Student: The target is a PhzF family phenazine biosynthesis protein from Pseudomonadota.

Its sequence is: VQECGAGLVQIRQEHGRLAFAAPPMLRFGAPTADELDAALRMLGITADEVQAASWIDNGPGWLGIRLASAEQVLALNPARQWPTRMDVGVVGPYARGVGGASPAACEVRAFFSDHQGAIVEDPVTGSLNASLAQWLFATGVMDSDYVAAQGRCLGRDGRIFLTRDGTGQVWVGGTARTHVEGALSGL

The starting minibinder is: SSEEEDEEAVELFQSIARDYERAGALPQALKLYDQVMKSATELGYERLIEAVRAAKERVEASQ

A model of the two together, with the target as the first chain:
């Protein structure tokens, strides 16, 4: 099918936060061994560190890789250049017991090729967090709403709020919690 | 930190369309920017409106 997965995207309040509906998945399923091997070599890790991998392509072409821990995700030091296009999202869980106002369940990092073949990290990636959530909910890795952290390696403290409503629709929420009138700047 | 939270939220909400633009899916990116713009306008979210308008103009000029 050639229908774009970028259908209806709405921004509305979900659980007191502004959120957008996750676009539909266009490609979902295991990568080939060669596809996975290339991504792992770009990331500088080996297959025994991988818990699962899947195409989670909702249009931008994300390959999703799940590691055993957020610490493994934070430790990644990918290649600075790669001869083929990469769009790789990596996720790993935090251990329980971590405090804070919005404690994250997992760490997410996104790596993509620029026009010159450099591997660039994106500090916040809406399409990736959307398709990761669809994948993690569908496989039962996440069984309830969760918070993802992204951007720490770039000096950010990003929080992305992933929810699934009663129809099964995944919503991607930002840090904006206040109502629209005069409080959005305090988000 | 509320300015930082607002900047992060704006970056998140525009990123859904920007990701498609970066991937070369320009008709899809434009459609998504339109949908984000509509929602941002209905909410009165001026910073998001400004960011999305600039991004749409860039994409339209490149076609």
């Amino acid at each position: 099918v050639q229908e774009c997965g970028a259908g209806l995207v709405q921004i509305r309040q979900e659980h007191g936060r502004l959120a957008f509906a996750a676009p539909p998945m266009l490609r979902f399923g295991a990568p080939t061994a060669d596809e996975l091997d290339a991504a792992l070599r770009m990331l500088g890790i080996t297959a025994d560190e991988v818990q699962a991998a899947s195409w989670i392509d909702n249009g931008p072409g994300w390959l999703g890789i799940r590691l055993a821990s957020a610490e493994q995700v934070l430790a990644l030091n990918p290649a600075r250049q790669w001869p083929t296009r990469m769009d790789v999202g990596v996720v790993g869980p935090y251990a329980r017991g971590v405090g804070g106002a919005s404690p994250a369940a997992c760490e997410v990092r996104a790596f993509f090729s620029d026009h010159q073949g450099a591997i660039v990290e994106d500090p916040v990636t809406g399409s990736l967090n959307a398709s990761l959530a669809q994948w993690l909910f569908a496989t039962g890795v996440m069984d309830s709403d969760y918070v993802a952290a992204q951007g720490r390696c770039l000096g950010r403290d990003g929080r992305i709020f992933l929810t699934r409503d009663g129809t099964g629709q995944v919503w991607v929420g930002g840090t904006a919690r206040t109502h629209v009138e005069g409080a959005l700047s305090g988000l | 930190s509320s300015e930082e939270e607002d900047e992060e939220a704006v970056e998140l909400f525009q990123s859904i369309a920007r990701d498609y633009e970066r991937a070369g899916a320009l008709p899809q990116a434009l459609k998504l920017y339109d949908q984000v713009m509509k929602s941002a306008t209905e909410l009165g979210y001026e910073r998001l409106i400004e960011a999305v308008r600039a991004a749409k103009e860039r994409v339209e000029a490149s076609q």

All structures and outcomes here come from a structure prediction model, with no experimental check. How does A23Q fare in the first round?

Tutor: It comes out behind the starting design, our baseline. The binder's Ala23, in helix 1, rests against the target's Pro60. Glutamine keeps that contact and hydrogen bonds to the backbone of neighboring Gly61, but the binder shifts and its Tyr20 stops leaning on the target's Asn58. The longer side chain may disturb a close fit.

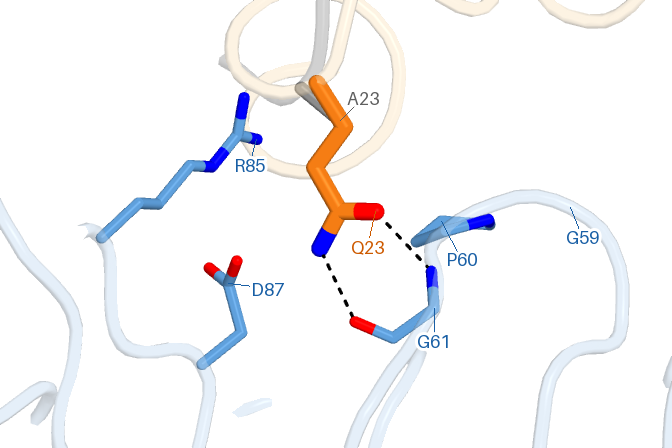
A23Q near the target's Pro60 and Gly61, with the old side chain gray, the new one orange and target residues blue. In every panel, a dashed line is a polar contact in that particular model; the text follows the consensus of the predictions, so the two can differ.

Student: What about Y20R/L43I/Y45K?

Tutor: It falls far behind in the prediction. Arginine keeps Tyr20's hydrogen bond to the target's Asn58 backbone but loses the ring's packing along Asn58, Gly59 and Pro60. In helix 2, position 43 lets go of the target's Ile11, and in the following loop, lysine loses Tyr45's contacts with the target's Leu18, Leu184 and Leu187. Lost packing probably hurts, though no single mutation can be blamed.

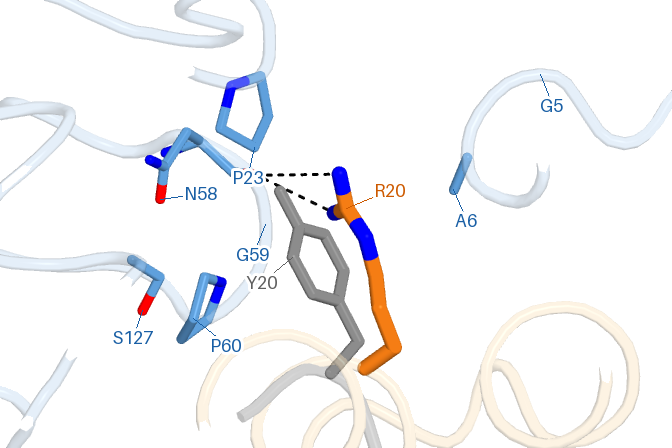
Y20R with the target's Asn58, Gly59 and Pro60.

Student: And E11V?

Tutor: The prediction is essentially unchanged, so the baseline stays. Valine, in helix 1, still touches the target's Val124 but gives up Glu11's salt bridge to the target's Arg156. That charge pair seems dispensable.

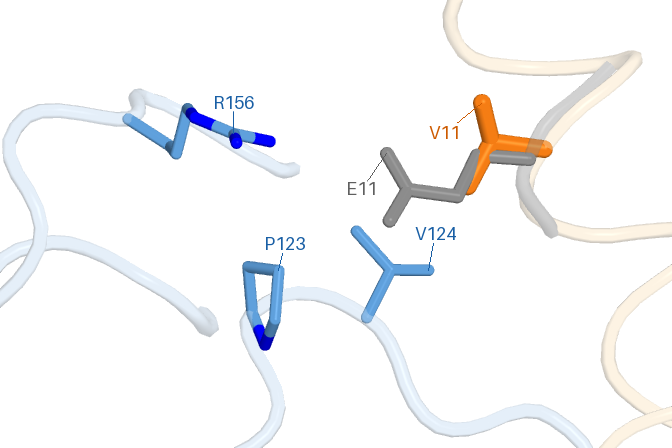
E11V beside the target's Val124 and Arg156.

Student: What does Y20F/R22E do?

Tutor: It is predicted to impair binding severely. Without tyrosine's hydroxyl, the binder's Phe20 makes no hydrogen bond to the target's Asn58 and touches only Pro60. Further along helix 1, Arg22 lies against the target's Phe112 and pairs with Asp122, whereas glutamate finds no stable partner. An acid plausibly suits that acidic neighbor poorly, but either mutation could drive the loss.

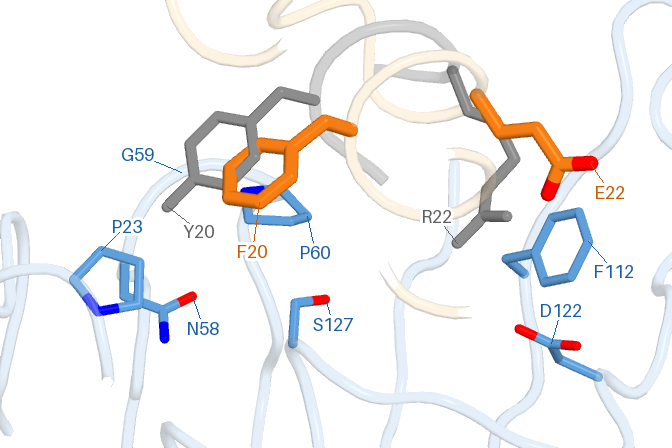
Y20F/R22E with the target's Asn58, Pro60, Phe112 and Asp122.

Student: How about S2Q/R22F?

Tutor: This pair comes out behind in the prediction. The binder's position 2 has no lasting contact either way. Phenylalanine at 22 loses the salt bridge to the target's Asp122 and does not even keep the contact with Phe112. That makes removing arginine the likelier cause, although it is not isolated.

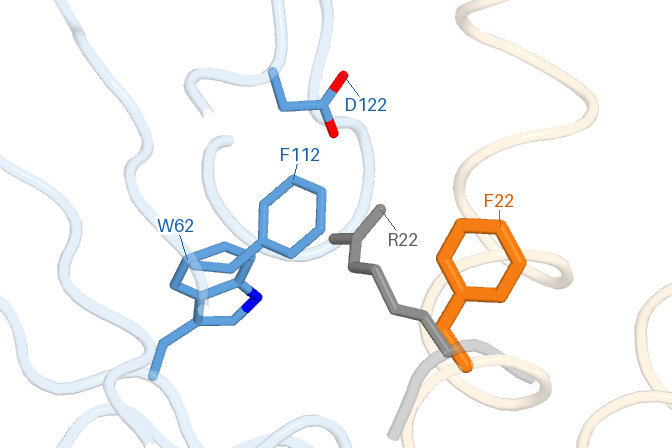
R22F near the target's Phe112 and Asp122.

Student: What happens with Y20W/L32I?

Tutor: Binding is predicted to suffer. Tryptophan covers the target's Asn58 to Pro60 and also reaches Ala6, but the hydrogen bond to Asn58 disappears and the binder moves. Isoleucine at 32, in helix 2, touches the target's Val9 just as leucine does. Extra ring surface may not make up for the missing bond, though Ile32 could contribute.

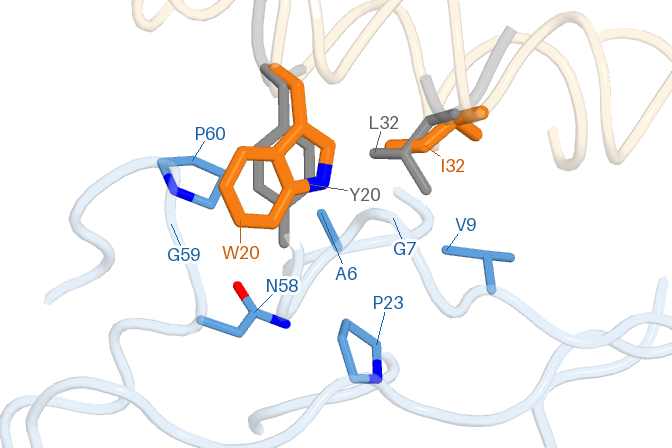
Y20W/L32I with the target's Ala6, Val9, Asn58 and Pro60.

Student: And A23E?

Tutor: The prediction puts it far behind. Glutamate still touches the target's Pro60 and forms a salt bridge with Arg85, but it also sits near the negative Asp87. As the binder shifts, its Tyr20 loses both the hydrogen bond to Asn58 and the packing against Asn58 and Gly59. As with glutamine, a new polar contact seems to cost a more useful one.

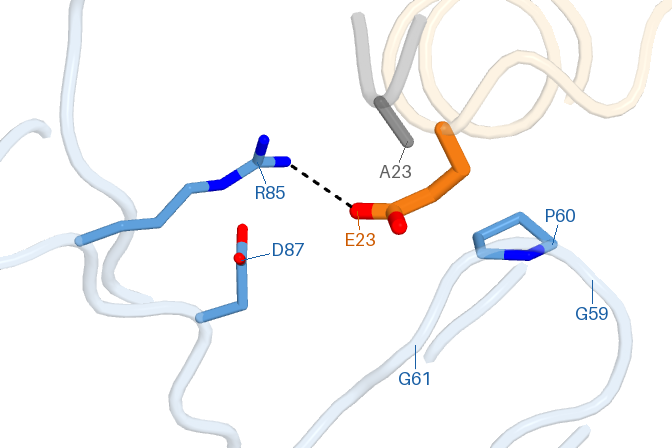
A23E among the target's Pro60, Arg85 and Asp87.

Student: What comes of D6P/A23Y?

Tutor: A large loss in predicted binding. Tyrosine at 23 lies against the target's Gly59 and Pro60 and hydrogen bonds to Arg85 and the Pro60 backbone, yet the binder's Tyr20 again parts from Asn58. Position 6 only grazes the target before and after, but proline can distort a helix. Either crowding at 23 or strain in helix 1 could be responsible.

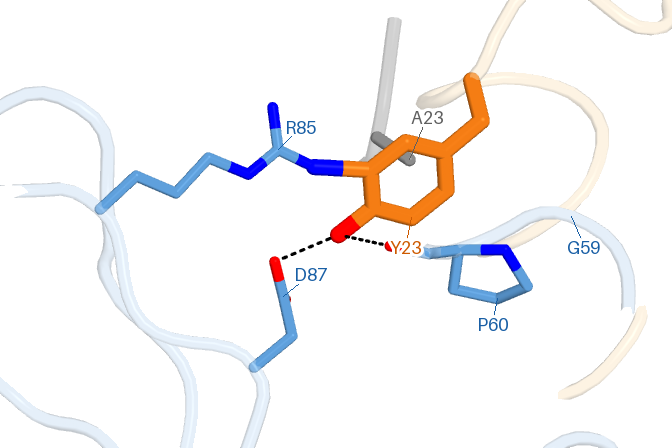
A23Y with the target's Gly59, Pro60 and Arg85.

Student: How does Y20I do?

Tutor: It is predicted to impair binding. Isoleucine loses tyrosine's hold on the target's Asn58 to Pro60 loop and merely brushes Val9. The binder shifts, and its Ala23 leaves Pro60. Since this mutation comes alone, it shows that being hydrophobic is not enough here; tyrosine's reach and hydroxyl probably matter.

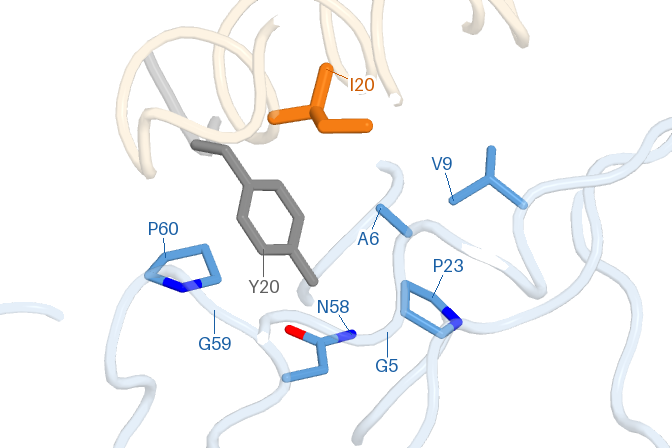
Y20I with the target's Val9, Asn58, Gly59 and Pro60.

Student: What about K31R?

Tutor: It comes out ahead in the prediction and becomes the baseline. Neither lysine nor arginine at this helix 2 position holds a stable contact with the target, so the contacts do not explain the gain.

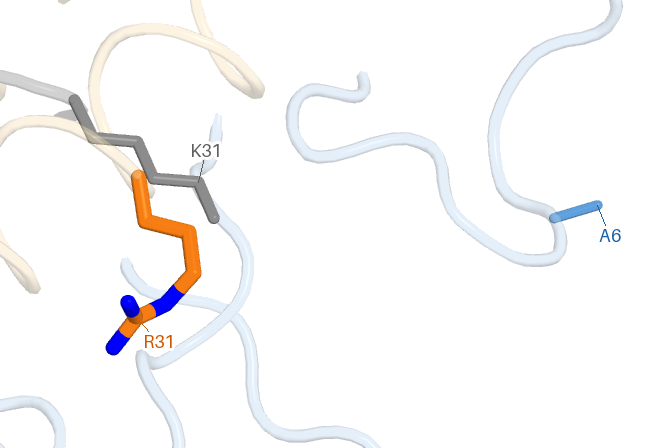
K31R near the target's Ala6.

Student: And F13L/Q28E?

Tutor: The pair is predicted to improve binding, and both mutations carry forward. Leucine at 13, in helix 1, keeps the contact with the target's Phe20 and adds Val9. Position 28, in helix 2, moves from the target's Leu26 to Gly7. The binder resettles: its Glu5 pairs with the target's Arg17 and its Asp6 hydrogen bonds to the Leu18 backbone, while its Leu43 and Tyr45 release Ile11 and Leu18. The smaller leucine may let helix 1 seat better, but the credit cannot be divided.

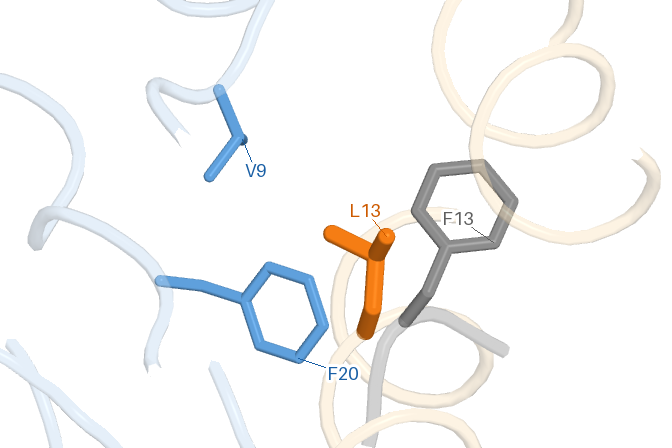
F13L beside the target's Val9 and Phe20.

Student: What does L13K/Y20N/L32N give?

Tutor: It lands far behind, and the model cannot place the binder with any certainty, so the new contacts are unknown. In the baseline, Leu13 meets the target's Val9 and Phe20, Tyr20 covers Pro23 and the Asn58 loop, and Leu32 lies along Gly7 to Val9. Making all these positions polar or charged probably removes too much hydrophobic surface.

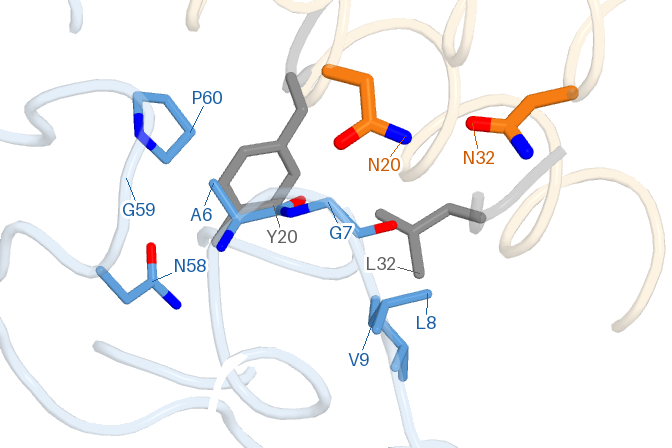
Y20N/L32N with the target's Val9, Asn58, Gly59 and Pro60.

Student: How about I16F?

Tutor: Predicted binding declines. The binder's Ile16, in helix 1, sits against the target's Gly126 and Ser127, and phenylalanine adds Pro23 and Ala130. However, the binder's Glu8 and Ser15 lose hydrogen bonds to the backbones of Thr175 and Val124, and its Tyr20 leaves Pro23. The ring may be too bulky for the helix to lie close.

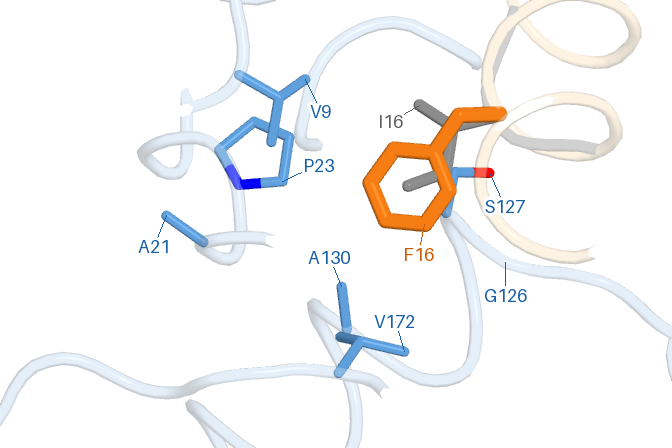
I16F among the target's Pro23, Gly126, Ser127 and Ala130.

Student: And E5R/A25L/L32Y?

Tutor: This set comes out ahead in the prediction and is the new baseline. Arginine at 5, early in helix 1, gives up the salt bridge and puts a like charge near the target's Arg17, but it hydrogen bonds to the Gly16 backbone and stretches along Gly174 to Ala176. Leucine at 25, in the loop between the helices, reaches the target's Gly59, where alanine has no lasting contact. Tyr32 keeps only the target's Val9, while the binder's Arg31 now hydrogen bonds to the Gly7 backbone. The added contacts may outweigh the repulsion, though no mutation is isolated.

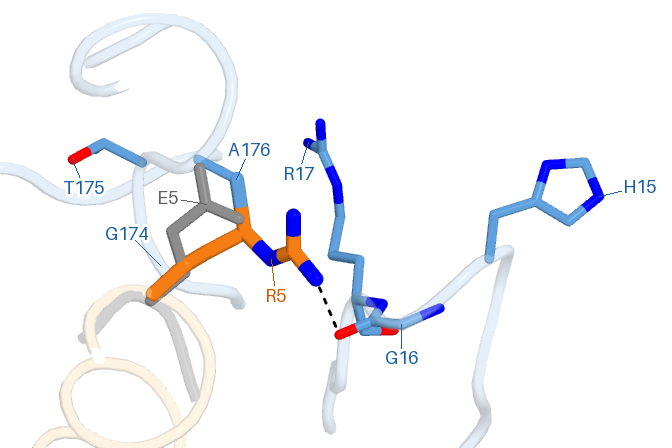
E5R with the target's Gly16, Arg17, Gly174, Thr175 and Ala176.

Student: What happens with L13I?

Tutor: It is predicted to impair binding. Both side chains touch the target's Phe20, but with isoleucine the binder's Arg5, Ala9 and Arg31 lose contacts with the target's Ala176, Gly173 and Gly7, respectively. Isoleucine branches closer to the backbone, so shape may matter even at equal size.

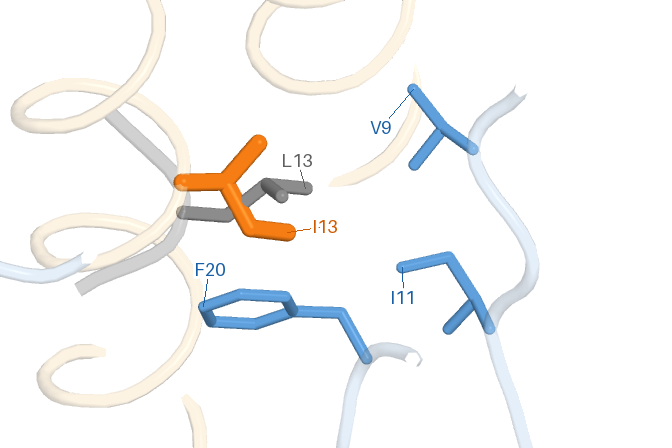
L13I beside the target's Val9, Ile11 and Phe20.

Student: What about R5E/E8D/Q35N?

Tutor: The prediction places it behind the baseline. Glu5 restores the salt bridge to the target's Arg17 but loses the Gly16 hydrogen bond and the packing along Gly174 to Ala176. Asp8 lacks Glu8's bond to the target's Thr175 backbone, and Asn35, in helix 2, keeps the target's Val9 but not Ile11. Every replacement is shorter, so lost reach is a plausible shared cause.

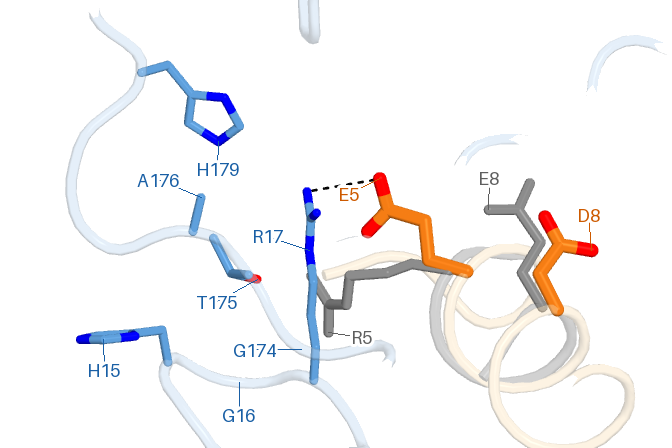
R5E/E8D with the target's Gly16, Arg17, Thr175 and Ala176.

Student: And D6N/L13F/L25K?

Tutor: It comes out far behind in the prediction. Asn6 loses Asp6's hold on the target's Leu18, while Lys25 stays on Gly59 and adds a hydrogen bond to its backbone. Phe13 touches the target's Ile11, Leu18, Ala19 and Phe20, as in the starting design, but the binder shifts and its Arg5 slips off Arg17 and Gly174. The ring may unseat the start of helix 1, although the other mutations could too.

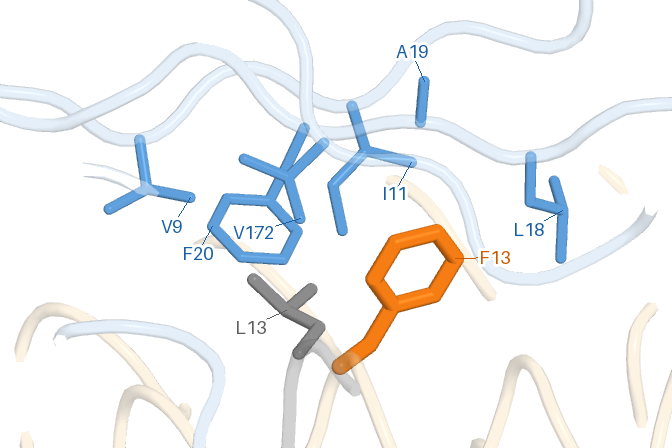
L13F with the target's Ile11, Leu18, Ala19 and Phe20.

Student: Which design is best overall?

Tutor: The one carrying E5R/F13L/A25L/Q28E/K31R/L32Y. It comes out far ahead of the start in the prediction, with a confidently modelled interface.

Its sequence is: SSEERDEEAVELLQSIARDYERAGLLPEALRYYDQVMKSATELGYERLIEAVRAAKERVEASQ

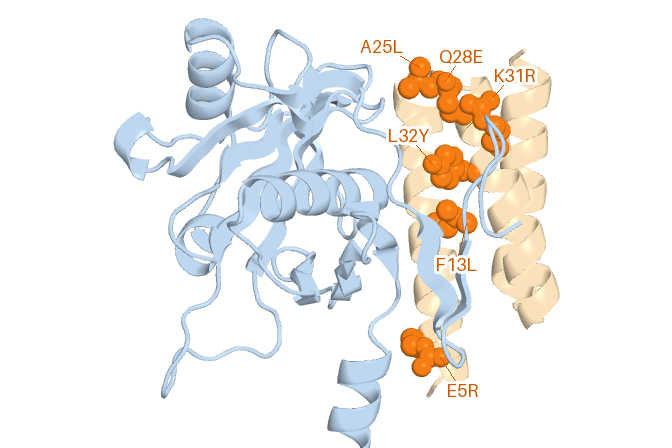
The final complex, with the target pale blue, the binder pale orange and side chains that differ from the start as orange spheres.

Student: So what does this target want from a binder?

Tutor: The predictions favor a closely seated helix 1 with moderately sized hydrophobic side chains: Leu12 against the target's Ile160 and Val172, Leu13 against Phe20, and Ile16 against Pro23 and Gly126. They favor tyrosine at 20, whose ring and hydroxyl both suit the target's Asn58 loop, and a small alanine at 23 beside Pro60. Arginine is preferred at 22, where it ends up against the target's Phe112 and paired with Asp87.

In the best design, the binder's Arg5, Asp6, Glu8, Ser15 and Asp19 hydrogen bond to the target's backbone. Leu25 touches the target's Gly59, and helix 2 covers its Gly7 to Ile11 stretch with Arg31, Tyr32 and Gln35. Of these residues, only Arg31 is shown to help on its own.

The predictions argue against larger side chains at 16 or 23, isoleucine at 13, replacing Tyr20, and making the hydrophobic face polar. An extra contact or salt bridge tends not to pay when it displaces the contacts around it.